A tryptophan heads a short β-strand in the target, a cupin domain-containing protein from Shewanella. Behind its broad indole ring come a histidine, a cysteine and another histidine.

Target sequence: MNRKLNVSDCFDMFSDTFTPKVLLDVNDSRIMLVKIIGDKIPWHCHANEDELLWVMKGNIVVHTRTESVHLCSGELYMVAKGIEHKVTTNELAQVLLIESKSFKHTGETESDITQAAFEYLLENNIATSPS

The starting design is a 90-residue minibinder with no reliably predicted position on the target.

Starting sequence: MSESEVLRFLLNRLGAKSEELKARLRRVFEEGIREGEEKVVTVERPPPVLLDDGEWAWMYVTDRDGRRFRIVTRAEPDGRLTVRIRRLRR

Structure prediction before any mutation:
Amino acid sequence: MNRKLNVSDCFDMFSDTFTPKVLLDVNDSRIMLVKIIGDKIPWHCHANEDELLWVMKGNIVVHTRTESVHLCSGELYMVAKGIEHKVTTNELAQVLLIESKSFKHTGETESDITQAAFEYLLENNIATSPS
Amino acid sequence: MSESEVLRFLLNRLGAKSEELKARLRRVFEEGIREGEEKVVTVERPPPVLLDDGEWAWMYVTDRDGRRFRIVTRAEPDGRLTVRIRRLRR
Repeated sequence: MNRKLNVSDCFDMFSDTFTPKVLLDVNDSRIMLVKIIGDKIPWHCHANEDELLWVMKGNIVVHTRTESVHLCSGELYMVAKGIEHKVTTNELAQVLLIESKSFKHTGETESDITQAAFEYLLENNIATSPS
Repeated sequence: MSESEVLRFLLNRLGAKSEELKARLRRVFEEGIREGEEKVVTVERPPPVLLDDGEWAWMYVTDRDGRRFRIVTRAEPDGRLTVRIRRLRR
């Protein structure tokens, strides 16, 4: 199976905004694509995972409670676990996200778990498209 | 009637292509969640495909009125999705 993907082409595969699409899992990390516009993402944090935001096209502002960081195409920002943040843009932005995959648990407390139920861009788990 | 900021965020994050999940989440937010209260919604697994059994998603979300929510999602062993939404006390 061919594993090469063009990220720009992958963004052309969907028109949804604010819904992350899983592109690939790499080891314990999940690579996702999301389109963002406006001020519709509330303040939130991920209790047990860092989140990397990498702007592929457009501009975003990542707000934490202590700073606002403007990111242009080609720039990235890592939001550490537990840090509350929100993201805004004044134009449609294409953002690549990297987050941890959750761990499978047996008997662990709710404070130890991270898992997101995300839509996969490619049907039924990650598949590399032939090029 | 404007849709709750938190509701919209959840619908987007959960890939809300399940009309059952959307309807139940909307009902929960229409009825409201009091401080300290937890609402639980269990539905058949919606698209996108969920990860392995027993996996959880754990987030905190604060709306623009300062109300804080803890959202925990779990892929149940029987293939259903459980979403627990707790409104935190200040």

All structures and effects on binding described here come from structure prediction, so they are plausible estimates rather than measurements.

## Design 1: R13M and D52E

R13M in the binder's first helix and D52E in a loop leave predicted affinity about the same. Met13 lies against target Pro20 and Phe118, suitable neighbours for a nonpolar side chain, while Glu52 finds no lasting partner. The packing brings no clear benefit, and neither mutation is kept.

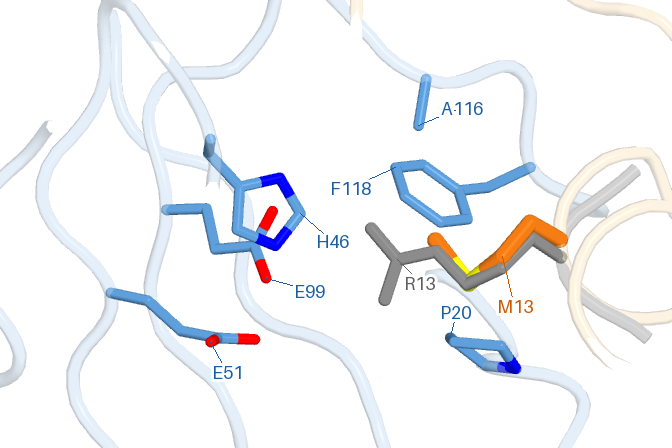
R13M near target Pro20, His46, Glu99 and Phe118, with the old side chain in gray, the new one in orange and target residues in blue. These views use one predicted model apiece and draw its polar contacts as dashes; the text counts only contacts that most of the models share.

## Design 2: M59Y and T62W

Together, M59Y and T62W in the binder's second strand are predicted to diminish binding. The aromatic rings may be too bulky here, but neither this design nor its parent docks clearly enough to tell.

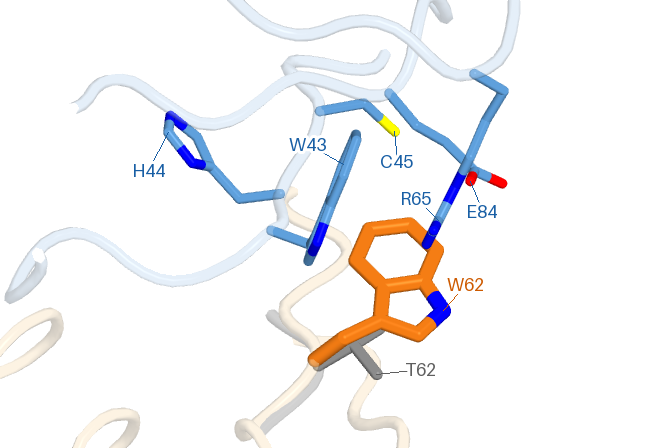
T62W beside target Trp43, His44, Cys45, Arg65 and Glu84.

## Design 3: L51F and W56D

The loop mutation L51F, paired with W56D in the second strand, is predicted to be tolerated without gain. Phe51 rests on target Ser102 and Phe103 and forms a backbone hydrogen bond with the latter, while the Asp56 backbone bonds to target Asn48. Despite these contacts, the starting design remains the best so far.

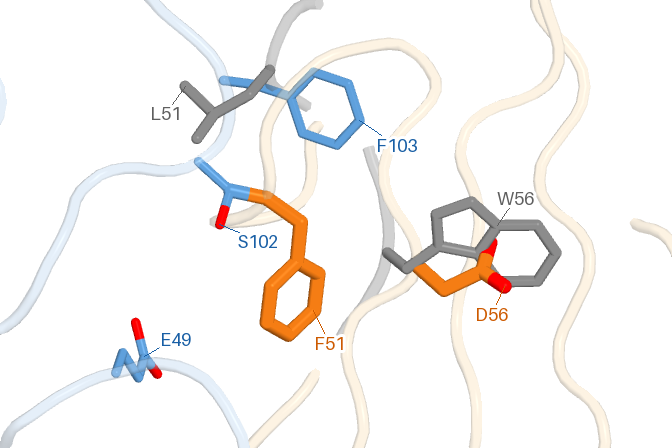
L51F and W56D near target Glu49, Ser102 and Phe103, with the old binder overlaid on the new pose.

## Design 4: P48S and D52E

Predicted affinity is lower with the loop mutations P48S and D52E. Losing the rigid proline may loosen the binder's loop, though there is no dependable pose to support that reading.

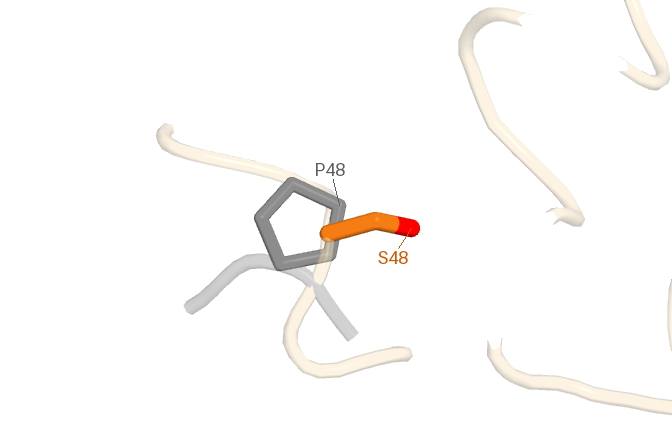
P48S, with the old binder overlaid on the new pose and no target residue close enough to draw.

## Design 5: T42V and W58E

T42V in the binder's first strand and W58E in its second are predicted to boost binding. The binder now has a defined position, with Glu58 packed against target Ala47 and hydrogen-bonded to it backbone to backbone, as in a β-sheet. Val42 makes no persistent contact. Removing the bulky tryptophan may let the strand edges meet, although the mutations are not tested separately. Both are carried forward.

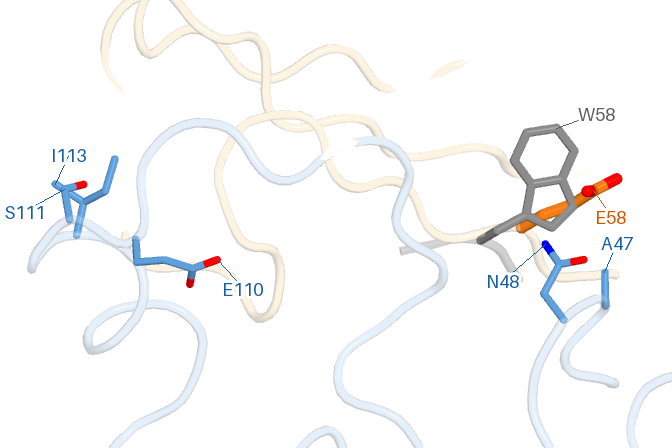
W58E beside target Ala47, Asn48 and Glu110.

## Design 6: F9L and T62K

Adding F9L in the first helix and T62K in the second strand is predicted to be damaging. In the best design so far, binder Phe9 covers target Ile41, Pro42 and His44, while binder Thr62 pairs with the backbone of target Trp43 and hydrogen-bonds to target Glu84. After mutation the pose becomes uncertain. Leucine may cover the patch less well, and lysine favors a strand less than threonine does.

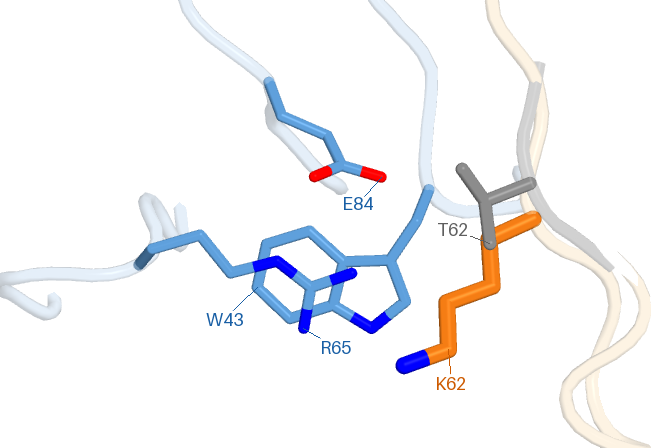
T62K among target Trp43, Arg65 and Glu84.

## Design 7: V49F and V61L

With V49F in the loop and V61L in the second strand, predicted affinity falls. Binder Val49 only grazes target Phe118, whereas binder Val61 sits against target Pro42 and His44. The variant has no clear placement. A compact, β-branched valine may fit that surface better than leucine, but the new phenylalanine could also be responsible.

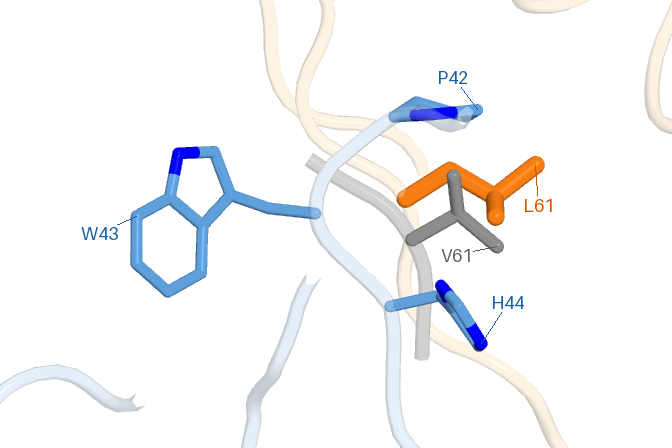
V61L next to target Pro42, Trp43 and His44.

## Design 8: R8E and A57L

R8E in the first helix and A57L in the second strand are predicted to boost binding greatly. Arg8 brushes target Lys40, but Glu8 has no regular partner. Leu57 just reaches target Glu49, where alanine has no lasting contact.

The binder shifts, bringing its Asp52 against target Lys101. It also places its Arg13 near target Arg30 and its Lys17 near target Lys21, both like-charge pairings. Relief of repulsion at position 8 and a reseated strand may help, but the slight contacts of the mutated residues do not explain so large a gain. Both mutations are kept.

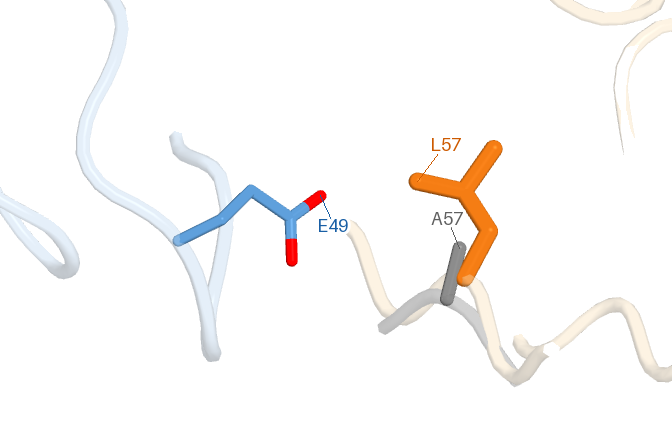
A57L near target Glu49, with the old binder overlaid on the new pose.

## Design 9: G54I and R74M

Predicted affinity is much lower after G54I in the second strand and R74M in the third. Gly54 skims target Ser102, Phe103 and Lys104, and Arg74 lightly meets that same lysine. Neither replacement holds a contact. As the pose shifts, binder Leu50 loses its packing on target Pro20 and its backbone hydrogen bond to target Arg30. Glycine may permit a close approach that isoleucine obstructs, or the arginine may matter more than its light touch suggests.

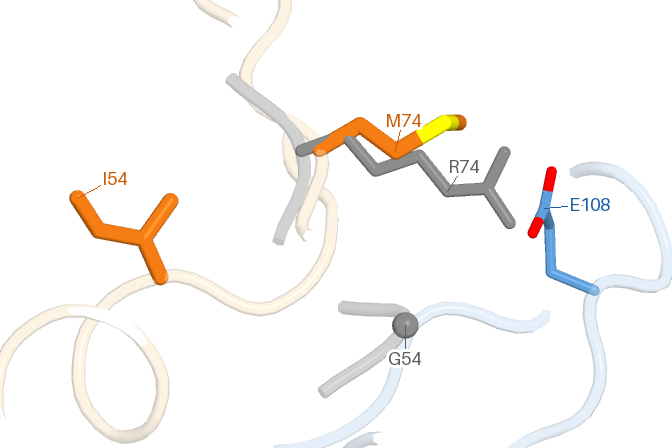
R74M and G54I with target Glu108, the old binder overlaid on the new pose.

## Design 10: E58V and M59F

The neighbouring second-strand mutations E58V and M59F are predicted to diminish binding sharply. Glu58 pairs with target Ala47 and hydrogen-bonds to target Asn48. Val58 instead bonds to the backbone of target Trp43 and Cys45, in a different pose. Phe59 presses on target Cys45, where methionine only grazes that residue and His46. The strands appear to have slipped out of register, so that different residues face each other.

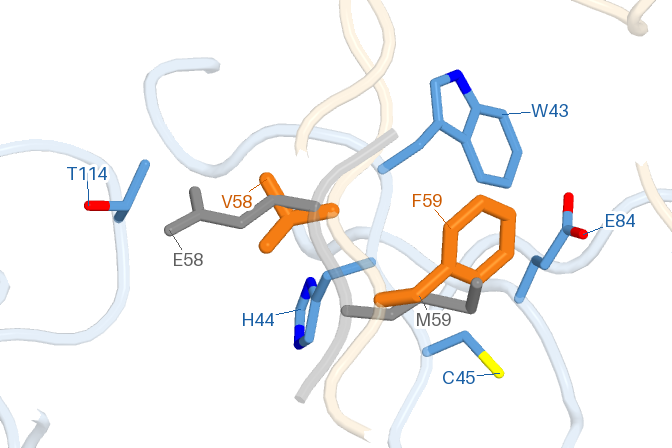
E58V and M59F near target Trp43, His44 and Cys45, with the old binder overlaid on the new pose.

## Design 11: N12T and E55Y

N12T in the first helix, combined with E55Y in the second strand, is predicted to be severely damaging. Binder Asn12 lies on target Phe18 and hydrogen-bonds to target Thr19. Binder Glu55 forms a salt bridge with target Arg30 and packs against target Lys101 and Phe103. Tyrosine cannot supply that charge, and threonine has less reach than asparagine. Either loss could explain why the variant no longer docks convincingly.

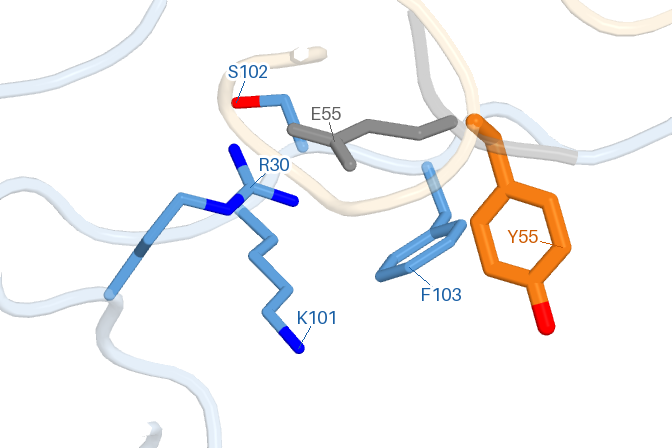
E55Y near target Arg30, Lys101 and Phe103, with the variant overlaid on the earlier design's pose.

## Design 12: W56E and E58V

Predicted affinity is higher with W56E and E58V, both in the second strand. Glu56 preserves the backbone pairing with target Ser102 and the packing on target Lys104, whose positive charge may favor it. Val58 gives up the hydrogen bond to target Asn48 but stays paired with target Ala47, and valine suits a strand.

Elsewhere, binder Met59 settles on target His46, and binder Arg68 gains a salt bridge to target Glu84 while approaching target Arg65. Binder Lys17 loses its salt bridge to target Asp16, and binder Leu50 its bond to target Arg30. Both mutations are carried forward. Since Val58 keeps the register here, M59F becomes the likelier cause of the slip in design 10.

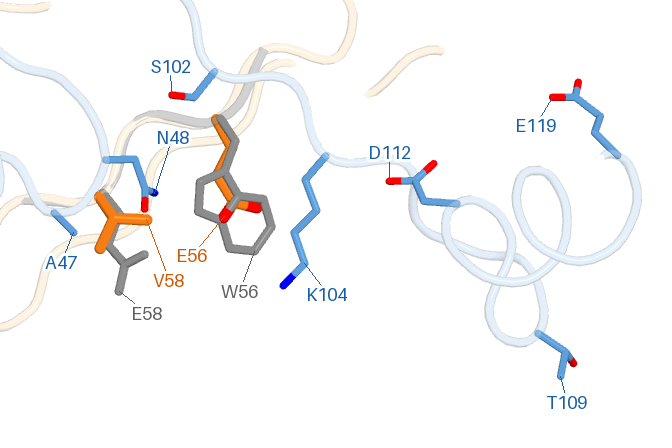
E58V and W56E alongside target Ala47, Asn48, Ser102 and Lys104.

## Design 13: V58E and T62E

In the same strand, V58E and T62E are predicted to be roughly neutral. Backbone pairing with target Ala47 and Trp43 survives, though binder Glu5 leaves target Pro42. Glu62 gains a salt bridge to target Arg65 but trades threonine's hydrogen bond to target Glu84 for a like-charge encounter, and these effects may cancel. The result also cautions against crediting Val58 alone for the previous gain. The best design so far is unchanged.

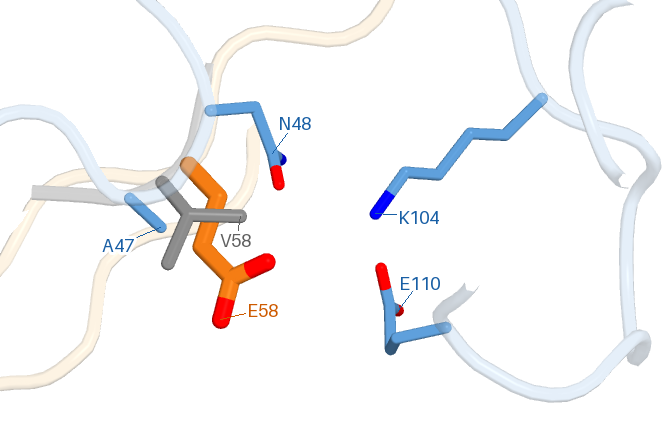
V58E near target Ala47, Asn48 and Lys104.

## Design 14: R13H and E55D

R13H in the first helix and E55D in the second strand lower predicted affinity steeply. Arg13 forms a salt bridge with target Glu99, whereas His13 only brushes target His46, Ala117 and Phe118. Asp55 keeps glutamate's charge but loses the bridge to target Arg30 and the packing on target Lys101 and Phe103. The pose shifts, and either broken salt bridge could be to blame.

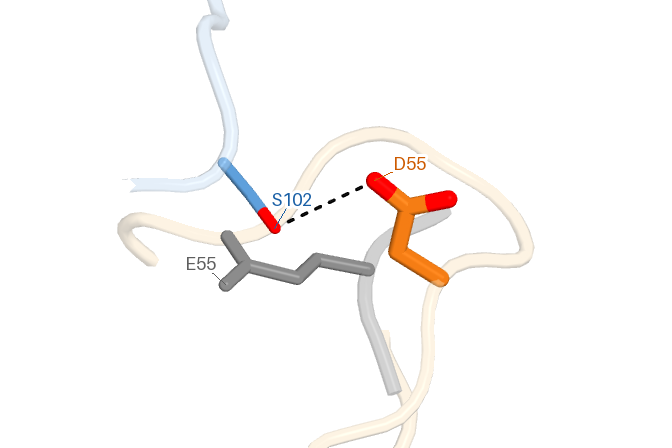
E55D near target Ser102, with the old binder overlaid on the new pose.

## Design 15: E55D and D78G

E55D, now paired with the loop mutation D78G, is predicted to be highly damaging. Binder position 78 makes no lasting contact before or after. Asp55 lies on target Ser102 and again misses target Arg30, and, as in design 14, binder Leu50 leaves target Pro20. The repeated pattern points to E55D: aspartate, one methylene shorter, probably lacks the necessary reach.

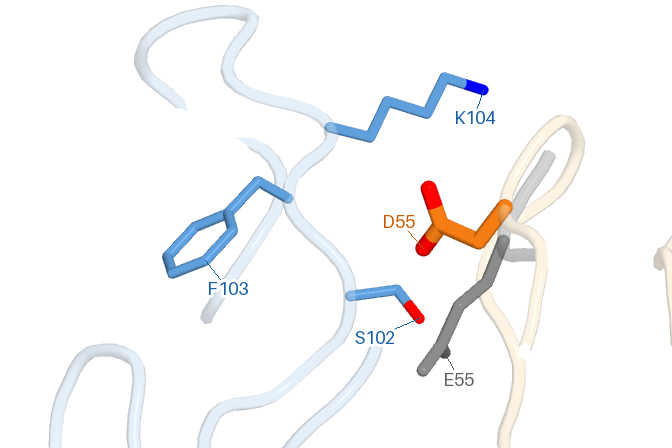
E55D beside target Ser102, Phe103 and Lys104, with the old binder overlaid on the new pose.

## Design 16: E5D and N12R

The first-helix mutations E5D and N12R are predicted to diminish binding. Asp5 loses glutamate's contact with target Pro42. Arg12 still rests on target Phe18 but lacks asparagine's hydrogen bond to target Thr19. The binder shifts, and its Arg68 parts from target Glu84, suggesting that the helix contacts help position distant residues.

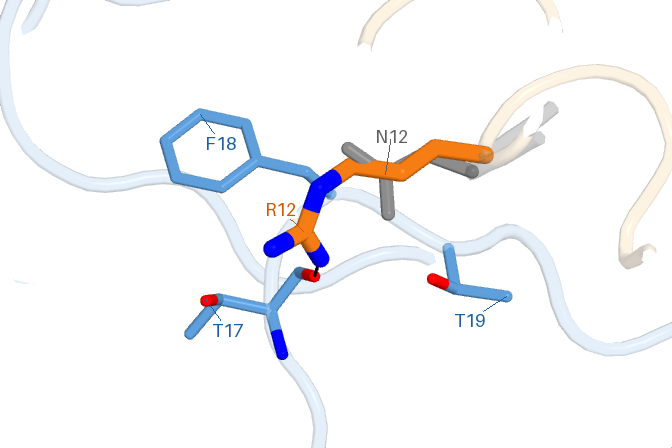
N12R beside target Thr17, Phe18 and Thr19.

## Design 17: R13K and V58W

Predicted affinity is far lower with R13K in the first helix and V58W in the second strand. Lys13 retains the salt bridge to target Glu99. Trp58 keeps the backbone bond to target Ala47 but no longer packs against it, and the binder adopts a different pose. With the charge pair intact, the bulky indole is the stronger suspect.

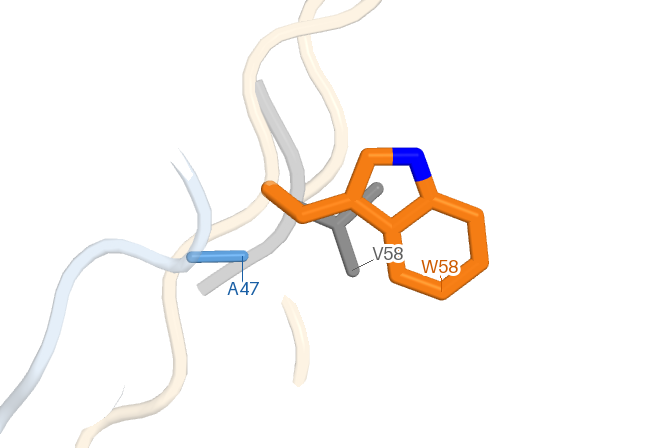
V58W near target Ala47, with the old binder overlaid on the new pose.

## Design 18: E5D and V58W

Combining E5D in the helix with V58W in the strand is predicted to weaken binding greatly. Asp5 again misses target Pro42. In a changed pose, Trp58 leaves target Ala47, lies on target Pro42 and His44, and pairs with target Trp43 and Cys45, much like the slip in design 10. Taken with designs 5 and 17, this argues against tryptophan at position 58, though it is never changed alone.

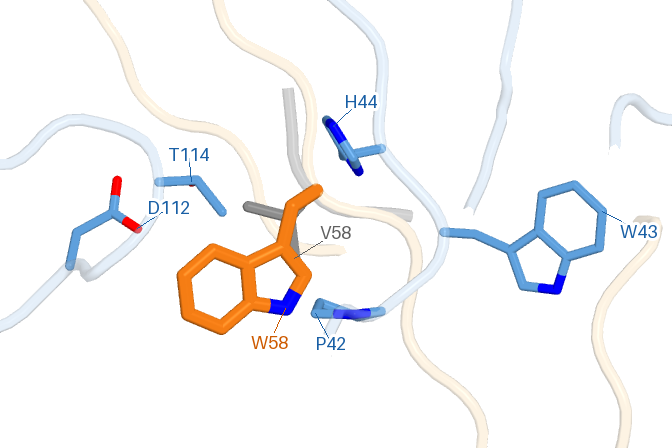
V58W near target Pro42, Trp43 and His44, with the old binder overlaid on the new pose.

## What the target asks of a binder

Design 12 is the best overall, with far higher predicted affinity than the start and a confidently modelled interface. It carries R8E, T42V, W56E, A57L and W58V.

Final sequence: MSESEVLEFLLNRLGAKSEELKARLRRVFEEGIREGEEKVVVVERPPPVLLDDGEELVMYVTDRDGRRFRIVTRAEPDGRLTVRIRRLRR

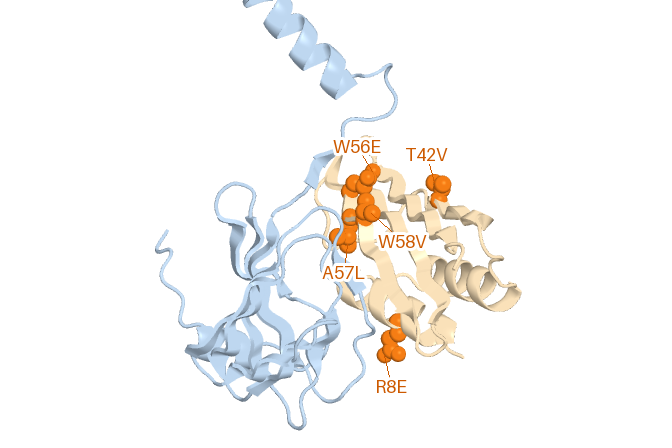
The final complex, with the target in pale blue, the binder in pale orange and side chains that differ from the start as orange spheres.

The predictions favor a binder strand that pairs with the target backbone in a particular register: binder positions 56, 58, 60 and 62 opposite target Ser102, Ala47, Cys45 and Trp43, respectively. Valine or glutamate suits position 58. Flexible Met59 and compact Val61 on the binder pack against target His46 and the Pro42 and His44 patch.

Around this strand, the predictions favor complementary charges with enough reach. Binder Glu55 and Asp52 engage target Arg30 and Lys101, binder Arg13 meets target Glu99, and binder Arg68 meets target Glu84. The binder's helix supplies a long Glu5 and an aromatic Phe9 at target Pro42, and an Asn12 amide for target Thr19, while its nonpolar Leu50 covers target Pro20.

The clearest things to avoid in the binder are aspartate at 55 and tryptophan at 58. Aromatic residues at 55 or 59 and bulk at 54 also accompany lower predicted affinity. Because every mutation comes with a partner, these assignments remain inferences, firmest where the same change recurs with the same result.